A glutamine on one of the helices of TOM20, a receptor for protein import into mitochondria, sits in the middle of this binding site, with glutamates to one side and a hydrophobic patch to the other. The binder is a nanobody of 124 residues, numbered sequentially along its chain rather than by an antibody scheme. Nothing here was measured: every structure and every effect on binding is a model's prediction.

Target sequence: MIGLPDLKDVEAVQKFFLEEVQLGEELLARGDYEKGVDHLSNAVSVCGQPQQLLQVLQQTLPHPVFQMLIQRLPAVRQRFLAGMTAQNLVEDDVE

Starting nanobody: QVQLVESGGGLVQTGDSLRLSCAASGRSLSEFYVGWFRQAPGKERELVAAILGRIGLPYYADFAKGRFTISRDNAKNMLYLRMSSLKPEDTAVYYCAAKEYGVRGFGAKDFGYWGQGTQVTVSS

A model of the two together, with the target as the first chain:
């Protein structure tokens, strides 16, 4: 989760979301469930309406893969929340 | 190698609804990331909505959320954009676009297949 986008930049968040879903979906299609889930969990973590995304993923992913995603979400969300706080402190004032 | 033809644009009033259609031929839309872009005069083309890969997840730009709905009918090889609560700011040429799987990014430069565009004009 190193390349966290500028969370105040709507276009950067949009780009990040789209690229993480794309990469996650492609990795799952190749059978790399571990990495695919990591990227999809990043996408869920920046999503404004995560319940809709999770419902789609529950319906389309094999059950064990969806369970991996659910198990990782808290840690990923915590990292994004920590990143949001750091970005706000750095970007709070332009000197 | 996929051909895209938009239809359904026109002149409408603020608050109206409009459905855009995109007919694909040559290849199935199921082989692509597909979406709608728009370009207002003097502005860059911007993503409106997309269908994200095989999982079929719809994505919307912030200005489209709650007002626009993207959908795909693979049996008819059609992509749609239903637009409601239209505003003058939605006035633009709307383009259907497709991108091969594996090509990164969802900016206009990342899509390789485009329709001719359909004009939507929303009067006040």
């Amino acid at each position: 989760m190193i390349g966290l986008p500028d969370l105040k930049d709507v276009e950067a968040v949009q780009k990040f979301f789209l690229e993480e879903v794309q990469l996650g979906e492609e990795l799952l299609a190749r059978g790399d469930y571990e990495k695919g889930v990591d990227h999809l969990s990043n996408a869920v973590s920046v999503c404004g309406q995560p319940q809709q995304l999770l419902q789609v993923l529950q319906q389309t992913l094999p059950h064990p893969v969806f369970q991996m995603l659910i198990q990782r979400l808290p840690a990923v969300r915590q990292r994004f929340l920590a990143g949001m706080t750091a970005q706000n402190l750095v970007e709070d004032d332009v000197e | 190698q996929v051909q895209l033809v938009e239809s359904g644009g026109g002149l409408v009033q603020t608050g109206d609804s409009l459905r855009l259609s995109c007919a694909a031929s040559g290849r199935s839309l199921s082989e692509f990331y597909v979406g709608w872009f728009r370009q207002a005069p003097g502005k860059e083309r911007e993503l409106v909505a997309a269908i994200l890969g095989r999982i079929g997840l719809p994505y919307y730009a912030d200005f489209a959320k709650g007002r626009f709905t993207i959908s795909r009918d693979n049996a008819k090889n059609m992509l749609y954009l239903r637009m409601s609560s239209l505003k003058p700011e939605d006035t633009a040429v709307y383009y259907c676009a497709a991108k091969e799987y594996g090509v990164r990014g969802f900016g206009a430069k990342d899509f390789g297949y485009w329709g001719q565009g359909t004009q939507v004009t929303v009067s006040s």

That glutamine is the target's Gln22. At the start, the binder's CDR3 loop surrounds it, with hydrogen bonds from Lys99 and the backbones of Val103 and Gly105, and with Phe106 resting against it. The target's Glu25 and Glu26 hydrogen-bond to Tyr33 in the binder's CDR1 and form salt bridges with the binder's Arg54 and Arg104, respectively. CDR2 covers the hydrophobic patch, made of the target's Phe17, Leu18, Val21, Leu53 and Val56. Each step makes substitutions in the best binder so far, the current lead, and is compared with it.

Step 1 is Leu52Tyr/Gly53Arg/Ile55Asp, and predicted binding is greatly weakened relative to the current lead. In the starting CDR2, Leu52 lies against the target's Leu18 and Val21, while Gly53 and Ile55 sit by its Glu25. The variant cannot be placed reliably on the target. An aspartate beside a glutamate could be repulsive, but the three substitutions cannot be judged separately.

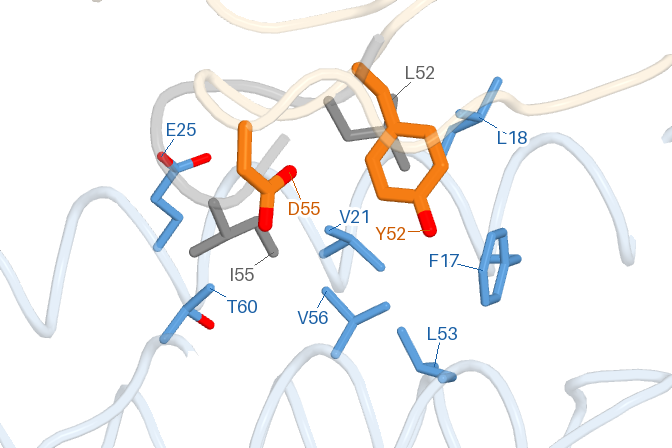
Leu52Tyr and Ile55Asp near the target's Leu18, Val21 and Glu25, with old side chains gray, new ones orange and target residues blue. These views use one predicted model apiece and draw its polar contacts as dashes; the text goes by what most predictions agree on, which may be fewer bonds.

In step 2, the interface after Gly102Lys/Arg104Tyr/Gly105Leu is predicted to be far less stable. The binder's Gly102 and Gly105 had made backbone hydrogen bonds to the target's Glu26 and Gln22, and Arg104 had paired with Glu26. No dependable complex emerges. Glycine allows backbone shapes that other residues resist, so a distorted CDR3 is one possible cause.

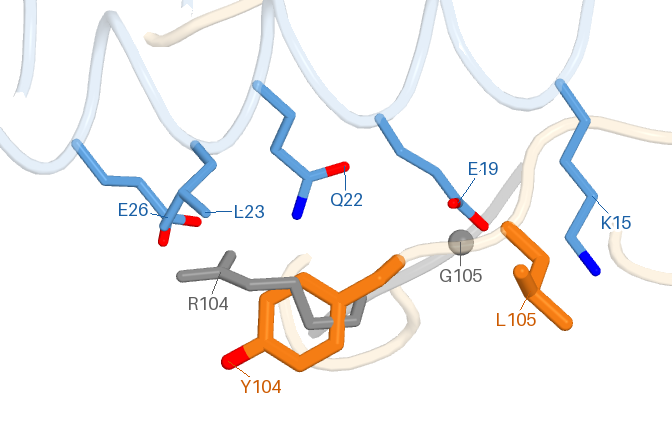
Arg104Tyr and Gly105Leu near the target's Glu19, Gln22, Leu23 and Glu26.

Step 3, Gly105Leu alone, is expected to leave the binder far less able to bind the target. The binding mode again becomes uncertain, so this substitution is enough to do the damage. Presumably the loop needs glycine's small size or flexibility to present its backbone to the target's Gln22.

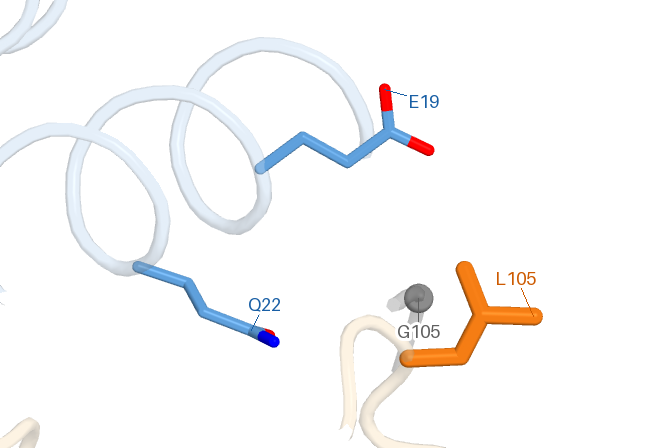
Gly105Leu beside the target's Glu19 and Gln22.

Under Leu52Phe/Arg54Tyr/Arg104Ser, step 4, interaction with the target is predicted to be strongly disfavoured. The variant removes the arginines that paired with the target's Glu25 and Glu26 and enlarges the side chain facing its Leu18 and Val21. With no trustworthy structure to inspect, lost charge and added bulk both remain possible explanations.

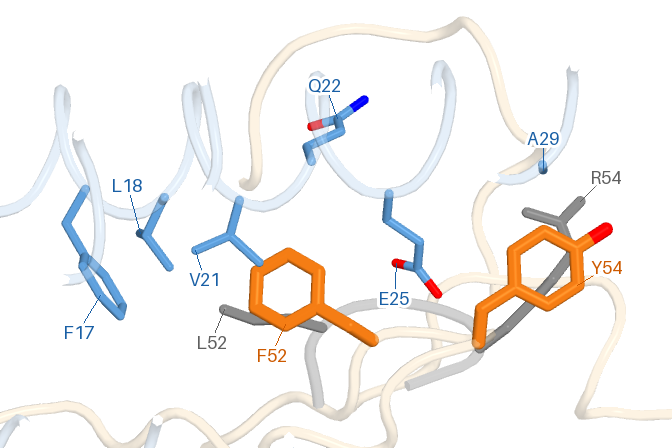
Leu52Phe and Arg54Tyr near the target's Leu18, Val21, Glu25 and Ala29.

Step 5 is Leu57Tyr, and predicted binding improves. The binder's leucine had touched the target's Val21, Leu53 and Val56. Tyrosine gives up Val21, keeps the other two and reaches Phe17 and Gln52, while the binder's Ile55 gains contact with the target's own Leu57. The broad ring probably covers the hydrophobic patch more fully. This variant becomes the current lead.

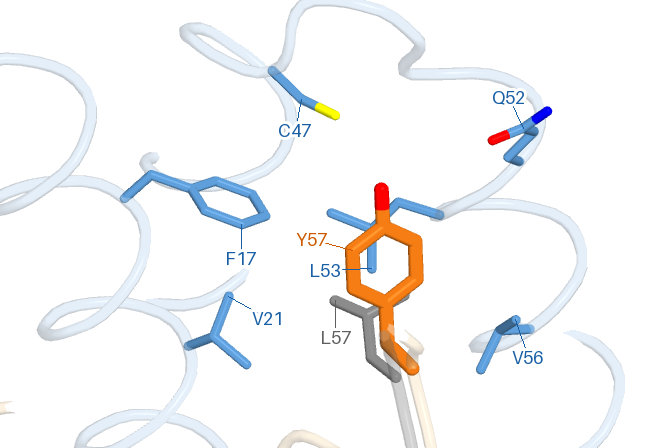
Leu57Tyr among the target's Phe17, Val21, Gln52, Leu53 and Val56.

In step 6, the modelled interface after Leu52Phe is far less stable. Phenylalanine meets the same target residues as leucine, Leu18 and Val21, and the binder's Ile55 even gains a backbone hydrogen bond to the target's Glu25. The contacts do not explain the drop, and the lead keeps Leu52.

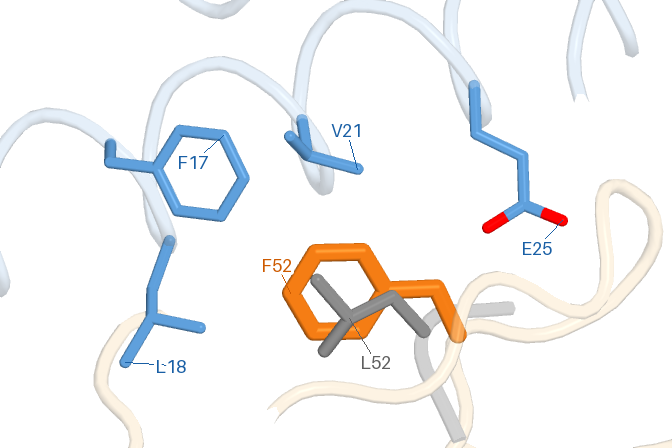
Leu52Phe near the target's Phe17, Leu18, Val21 and Glu25.

Step 7, Tyr57Asp, is predicted to leave the binder much less able to bind. The ring that lay across the target's Phe17, Gln52, Leu53 and Val56 gives way to a short, charged side chain, and no convincing complex forms. Burying a carboxylate against a mostly nonpolar surface is costly, which probably explains why leucine and tyrosine suit this position better.

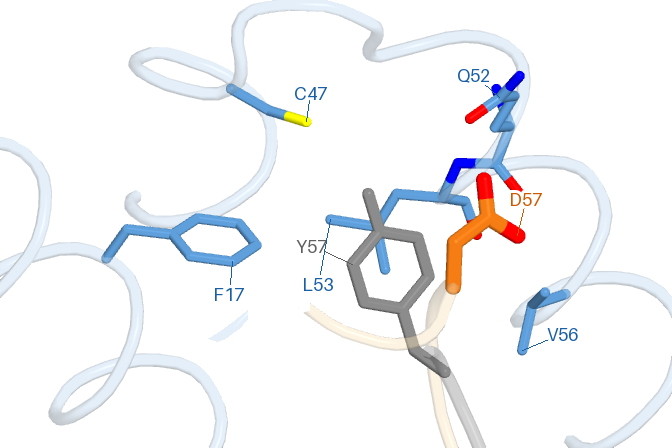
Tyr57Asp, laid onto the earlier design's pose, near the target's Phe17, Gln52, Leu53 and Val56.

Under Leu52Trp, step 8, the computed interaction is strongly disfavoured. Tryptophan keeps the target's Leu18 and Val21 and extends to Gln22. The binder's Ile55 gains contacts and its Arg104 recovers a salt bridge with the target's Glu26, but hydrogen bonds are lost from Tyr33 and Gly102 to Glu26 and from Lys99 to Gln22. The large ring may disturb this neighbouring polar network.

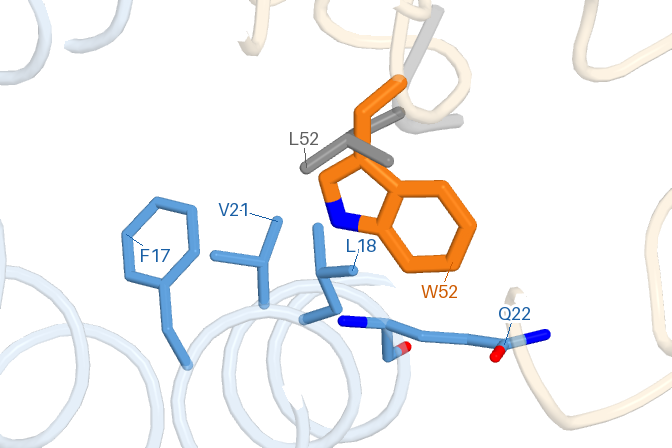
Leu52Trp against the target's Phe17, Leu18, Val21 and Gln22.

Step 9 is Ile55Leu, and predicted binding improves relative to the current lead. Both side chains rest against the target's Glu25 and Leu57, so the contacts offer no clear reason. Moving the branch point away from the backbone may ease the fit in this particular loop. Leu55 is carried forward.

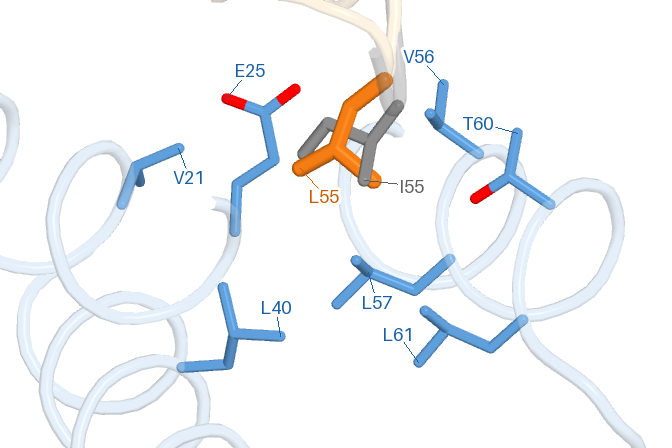
Ile55Leu near the target's Val21, Glu25, Leu57 and Thr60.

In step 10, the interface after Leu52Phe/Pro58Arg/Tyr59Trp is predicted to be more stable. The binder's Phe52 adds the target's Gln22 to Leu18 and Val21. Trp59 covers the target's Gln14, Phe17 and Leu18 as tyrosine did, without the hydrogen bond to Gln14. Arg58 only grazes the target's Gln52, which Tyr57 no longer contacts.

All three substitutions enter the lead, and none can take the credit alone. Leu52Phe by itself fared very poorly in step 6, so its effect seems to depend on its neighbours, which now also include Leu55.

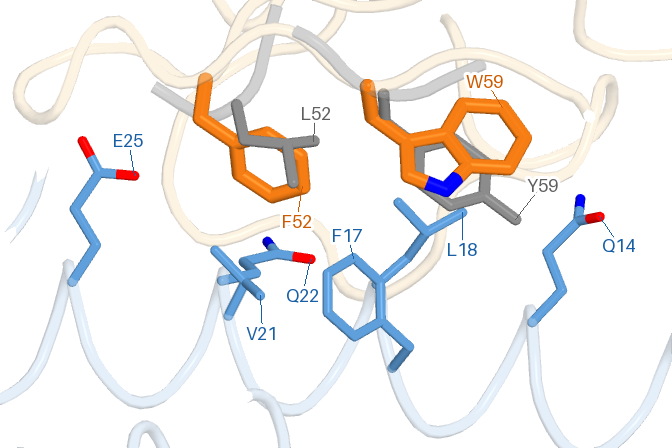
Leu52Phe and Tyr59Trp near the target's Gln14, Phe17, Leu18, Val21 and Gln22.

Step 11, Phe32Tyr, is expected to leave the binder about as able to bind as before. Neither ring at this CDR1 position makes lasting contact with the target, so the added hydroxyl presumably has nothing there to engage. The lead keeps Phe32.

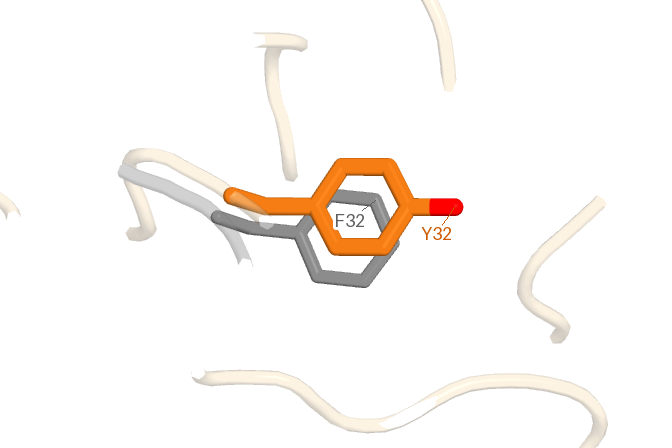
Phe32Tyr, with no target residue close enough to be drawn.

Under Arg104Met, step 12, the predicted interaction is essentially unaffected. In the current lead, the binder's Arg104 lies along the target's Glu19 and Leu23, without its original salt bridge. Methionine keeps those contacts and adds Gln22, suggesting that a long, flexible side chain serves here with or without a charge. Arg104 stays.

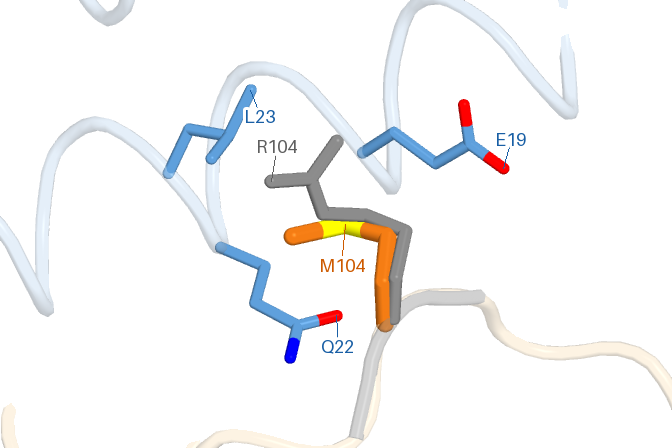
Arg104Met alongside the target's Glu19, Gln22 and Leu23.

Step 13 is Tyr33Ser, and predicted binding is greatly weakened. The binder's tyrosine had laid its ring against the target's Gln22 and Glu25 and hydrogen-bonded to Glu26. With serine, the complex cannot be modelled reliably. Serine still has a hydroxyl, but is probably too short to reach the same partner or fill the space.

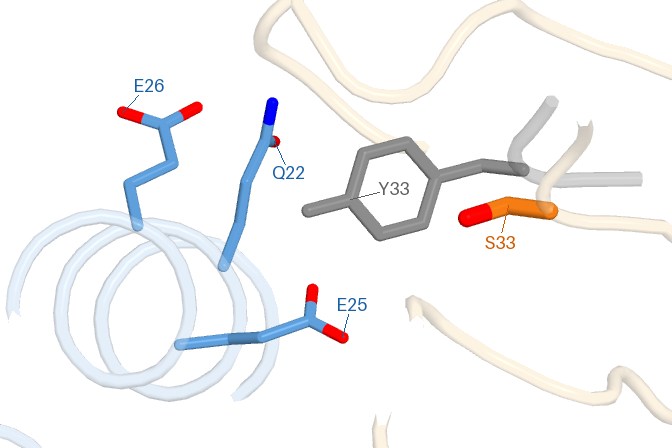
Tyr33Ser facing the target's Gln22, Glu25 and Glu26.

In step 14, the modelled interface after Phe52Val/Tyr57Val/Arg58Ser is far less stable. The binder's Val52 loses the target's Leu18, Val57 trades Val56 for Val21, and Ser58 makes no lasting contact. The binder's Leu55 shifts from the target's Leu57 to Leu61, and Gly105 loses its hydrogen bond to Gln22. Together, the smaller side chains seem to underfill the patch, with effects that spread to CDR3.

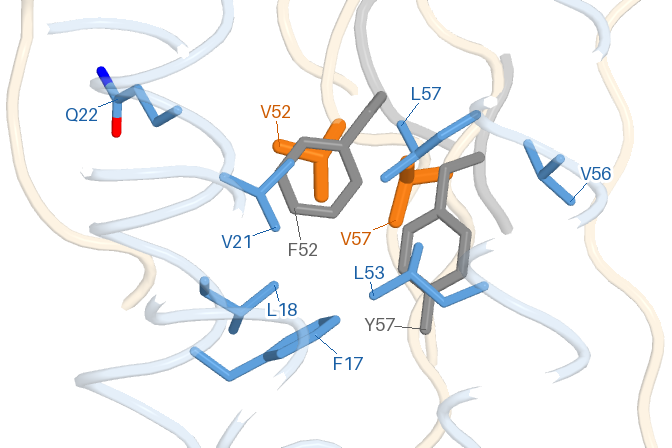
Phe52Val and Tyr57Val near the target's Phe17, Leu18, Val21, Leu53 and Val56.

Step 15, Leu55Ile, is predicted to leave the binder about as able to bind. Isoleucine stays against the target's Glu25, exchanges its Leu57 for Thr60 and lacks the backbone hydrogen bond to Glu25 that leucine now makes. The advantage leucine showed in step 9 therefore appears to depend on the surrounding loop. The lead keeps Leu55.

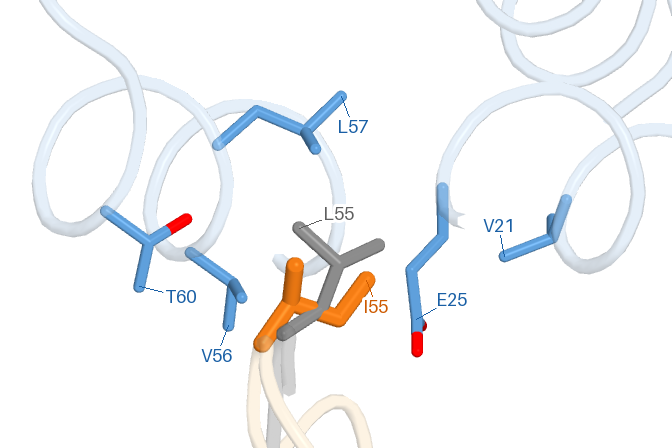
Leu55Ile near the target's Glu25, Leu57 and Thr60.

Under Arg54Thr/Leu55Ala/Phe106Ala, step 16, interaction is predicted to be strongly disfavoured. The binder's Arg54 had touched the target's Ala29, Leu55 its Glu25 and Leu57, and Phe106 its Leu18 and Gln22. The variant has no well-defined placement. Trimming side chains in both loops probably removes too much contact surface, though the share of each is unknown.

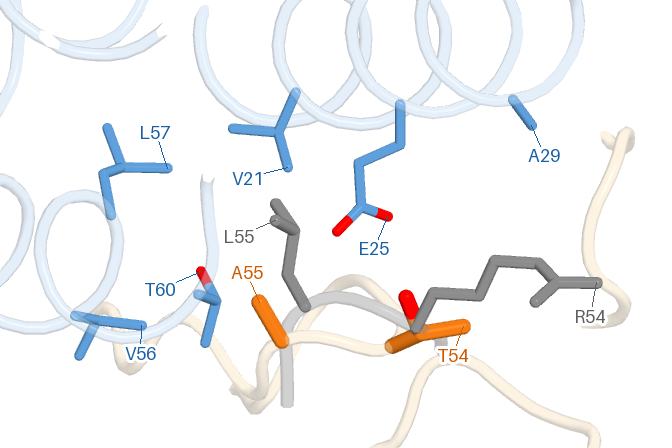
Arg54Thr and Leu55Ala near the target's Glu25, Ala29, Leu57 and Thr60.

Step 17 is Lys99Pro, and predicted binding is greatly weakened relative to the current lead. Proline cannot supply lysine's hydrogen bond to the target's Gln22. The binder's Tyr33 now bonds to Gln22 instead of Glu26, and Gly102 loses Glu26 as well. Both the missing donor and a constrained backbone at the base of CDR3 could contribute.

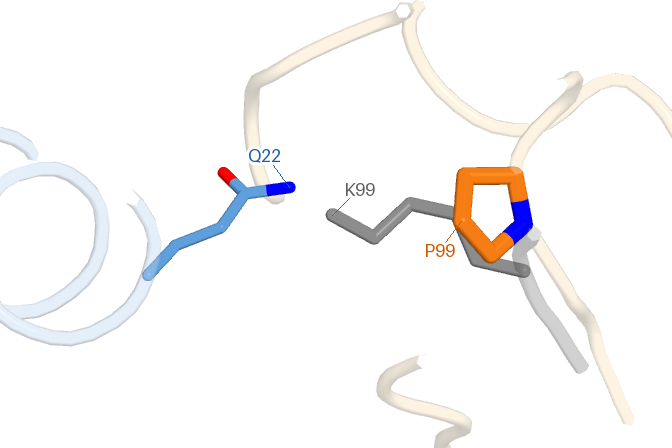
Lys99Pro beside the target's Gln22.

In step 18, the interface after Gly53Pro is predicted to be more stable. Glycine had only brushed the target's Glu25, whereas the proline ring settles against it, and the binder's Tyr101 gains contact with Glu25 too. Proline may also hold CDR2 in a shape suited to the site. This variant becomes the current lead.

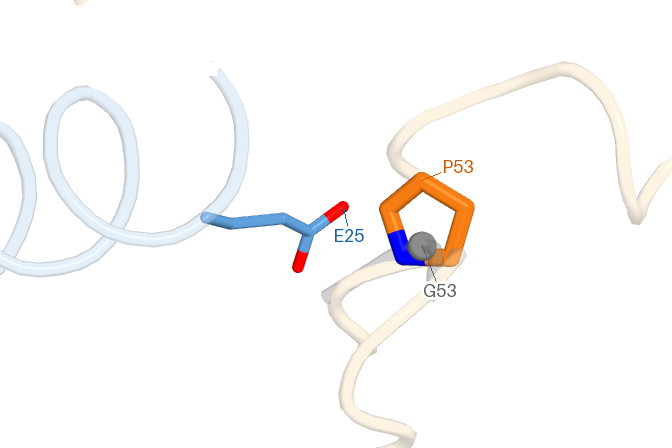
Gly53Pro beside the target's Glu25.

Step 19, Tyr33Phe, is expected to leave the binder less able to bind. Removing the hydroxyl costs the hydrogen bond to the target's Glu26, and the ring loses steady contact with Gln22 and Glu25. The binder's Gly105 also loses its bond to Gln22. The drop is milder than with serine, suggesting that the ring has value and the hydroxyl anchors it. Tyr33 stays.

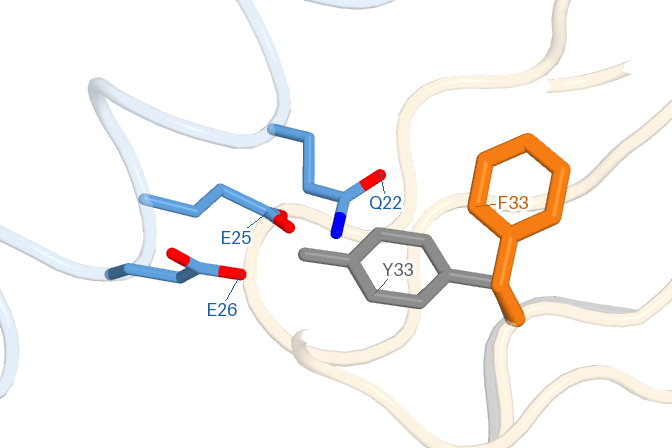
Tyr33Phe facing the target's Gln22, Glu25 and Glu26.

The best design overall is the lead from step 18, which carries Leu52Phe/Gly53Pro/Ile55Leu/Leu57Tyr/Pro58Arg/Tyr59Trp, all in CDR2. It is predicted to bind far better than the starting nanobody, and its interface is modelled with confidence.

Final nanobody: QVQLVESGGGLVQTGDSLRLSCAASGRSLSEFYVGWFRQAPGKERELVAAIFPRLGYRWYADFAKGRFTISRDNAKNMLYLRMSSLKPEDTAVYYCAAKEYGVRGFGAKDFGYWGQGTQVTVSS

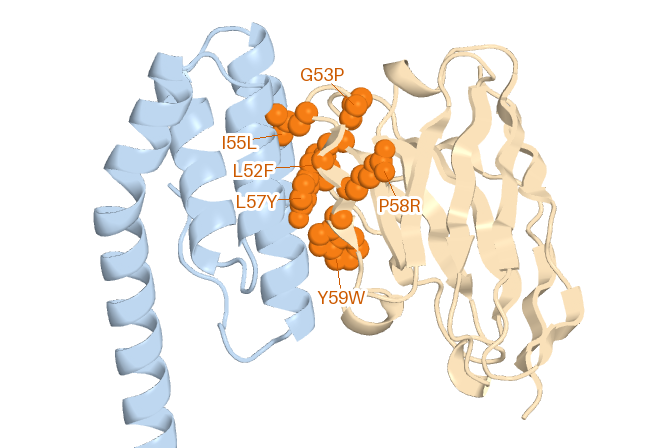
The whole final complex, with the target pale blue, the binder pale orange and side chains that differ from the start as orange spheres.

Around the target's Gln22 and Glu26, the predictions favour keeping the binder's hydrogen-bond network: tyrosine at 33, lysine at 99, glycine at 105 and the CDR3 backbone at 102 and 103. Phe106 lies alongside, though it was never changed alone. Position 104 accepts arginine or methionine in the improved background. Beside the target's Glu25, they favour proline at binder position 53 and a branched hydrophobic residue at 55.

Over the target's hydrophobic patch, the predictions favour broad rings: tyrosine at binder position 57, and phenylalanine at 52 with tryptophan at 59, a pair supported only in combination with Arg58. They argue against enlarging position 52 on its own, placing aspartate at 57, shrinking several contact residues at once, putting leucine at 105 or proline at 99, and giving up either the ring or the hydroxyl of Tyr33.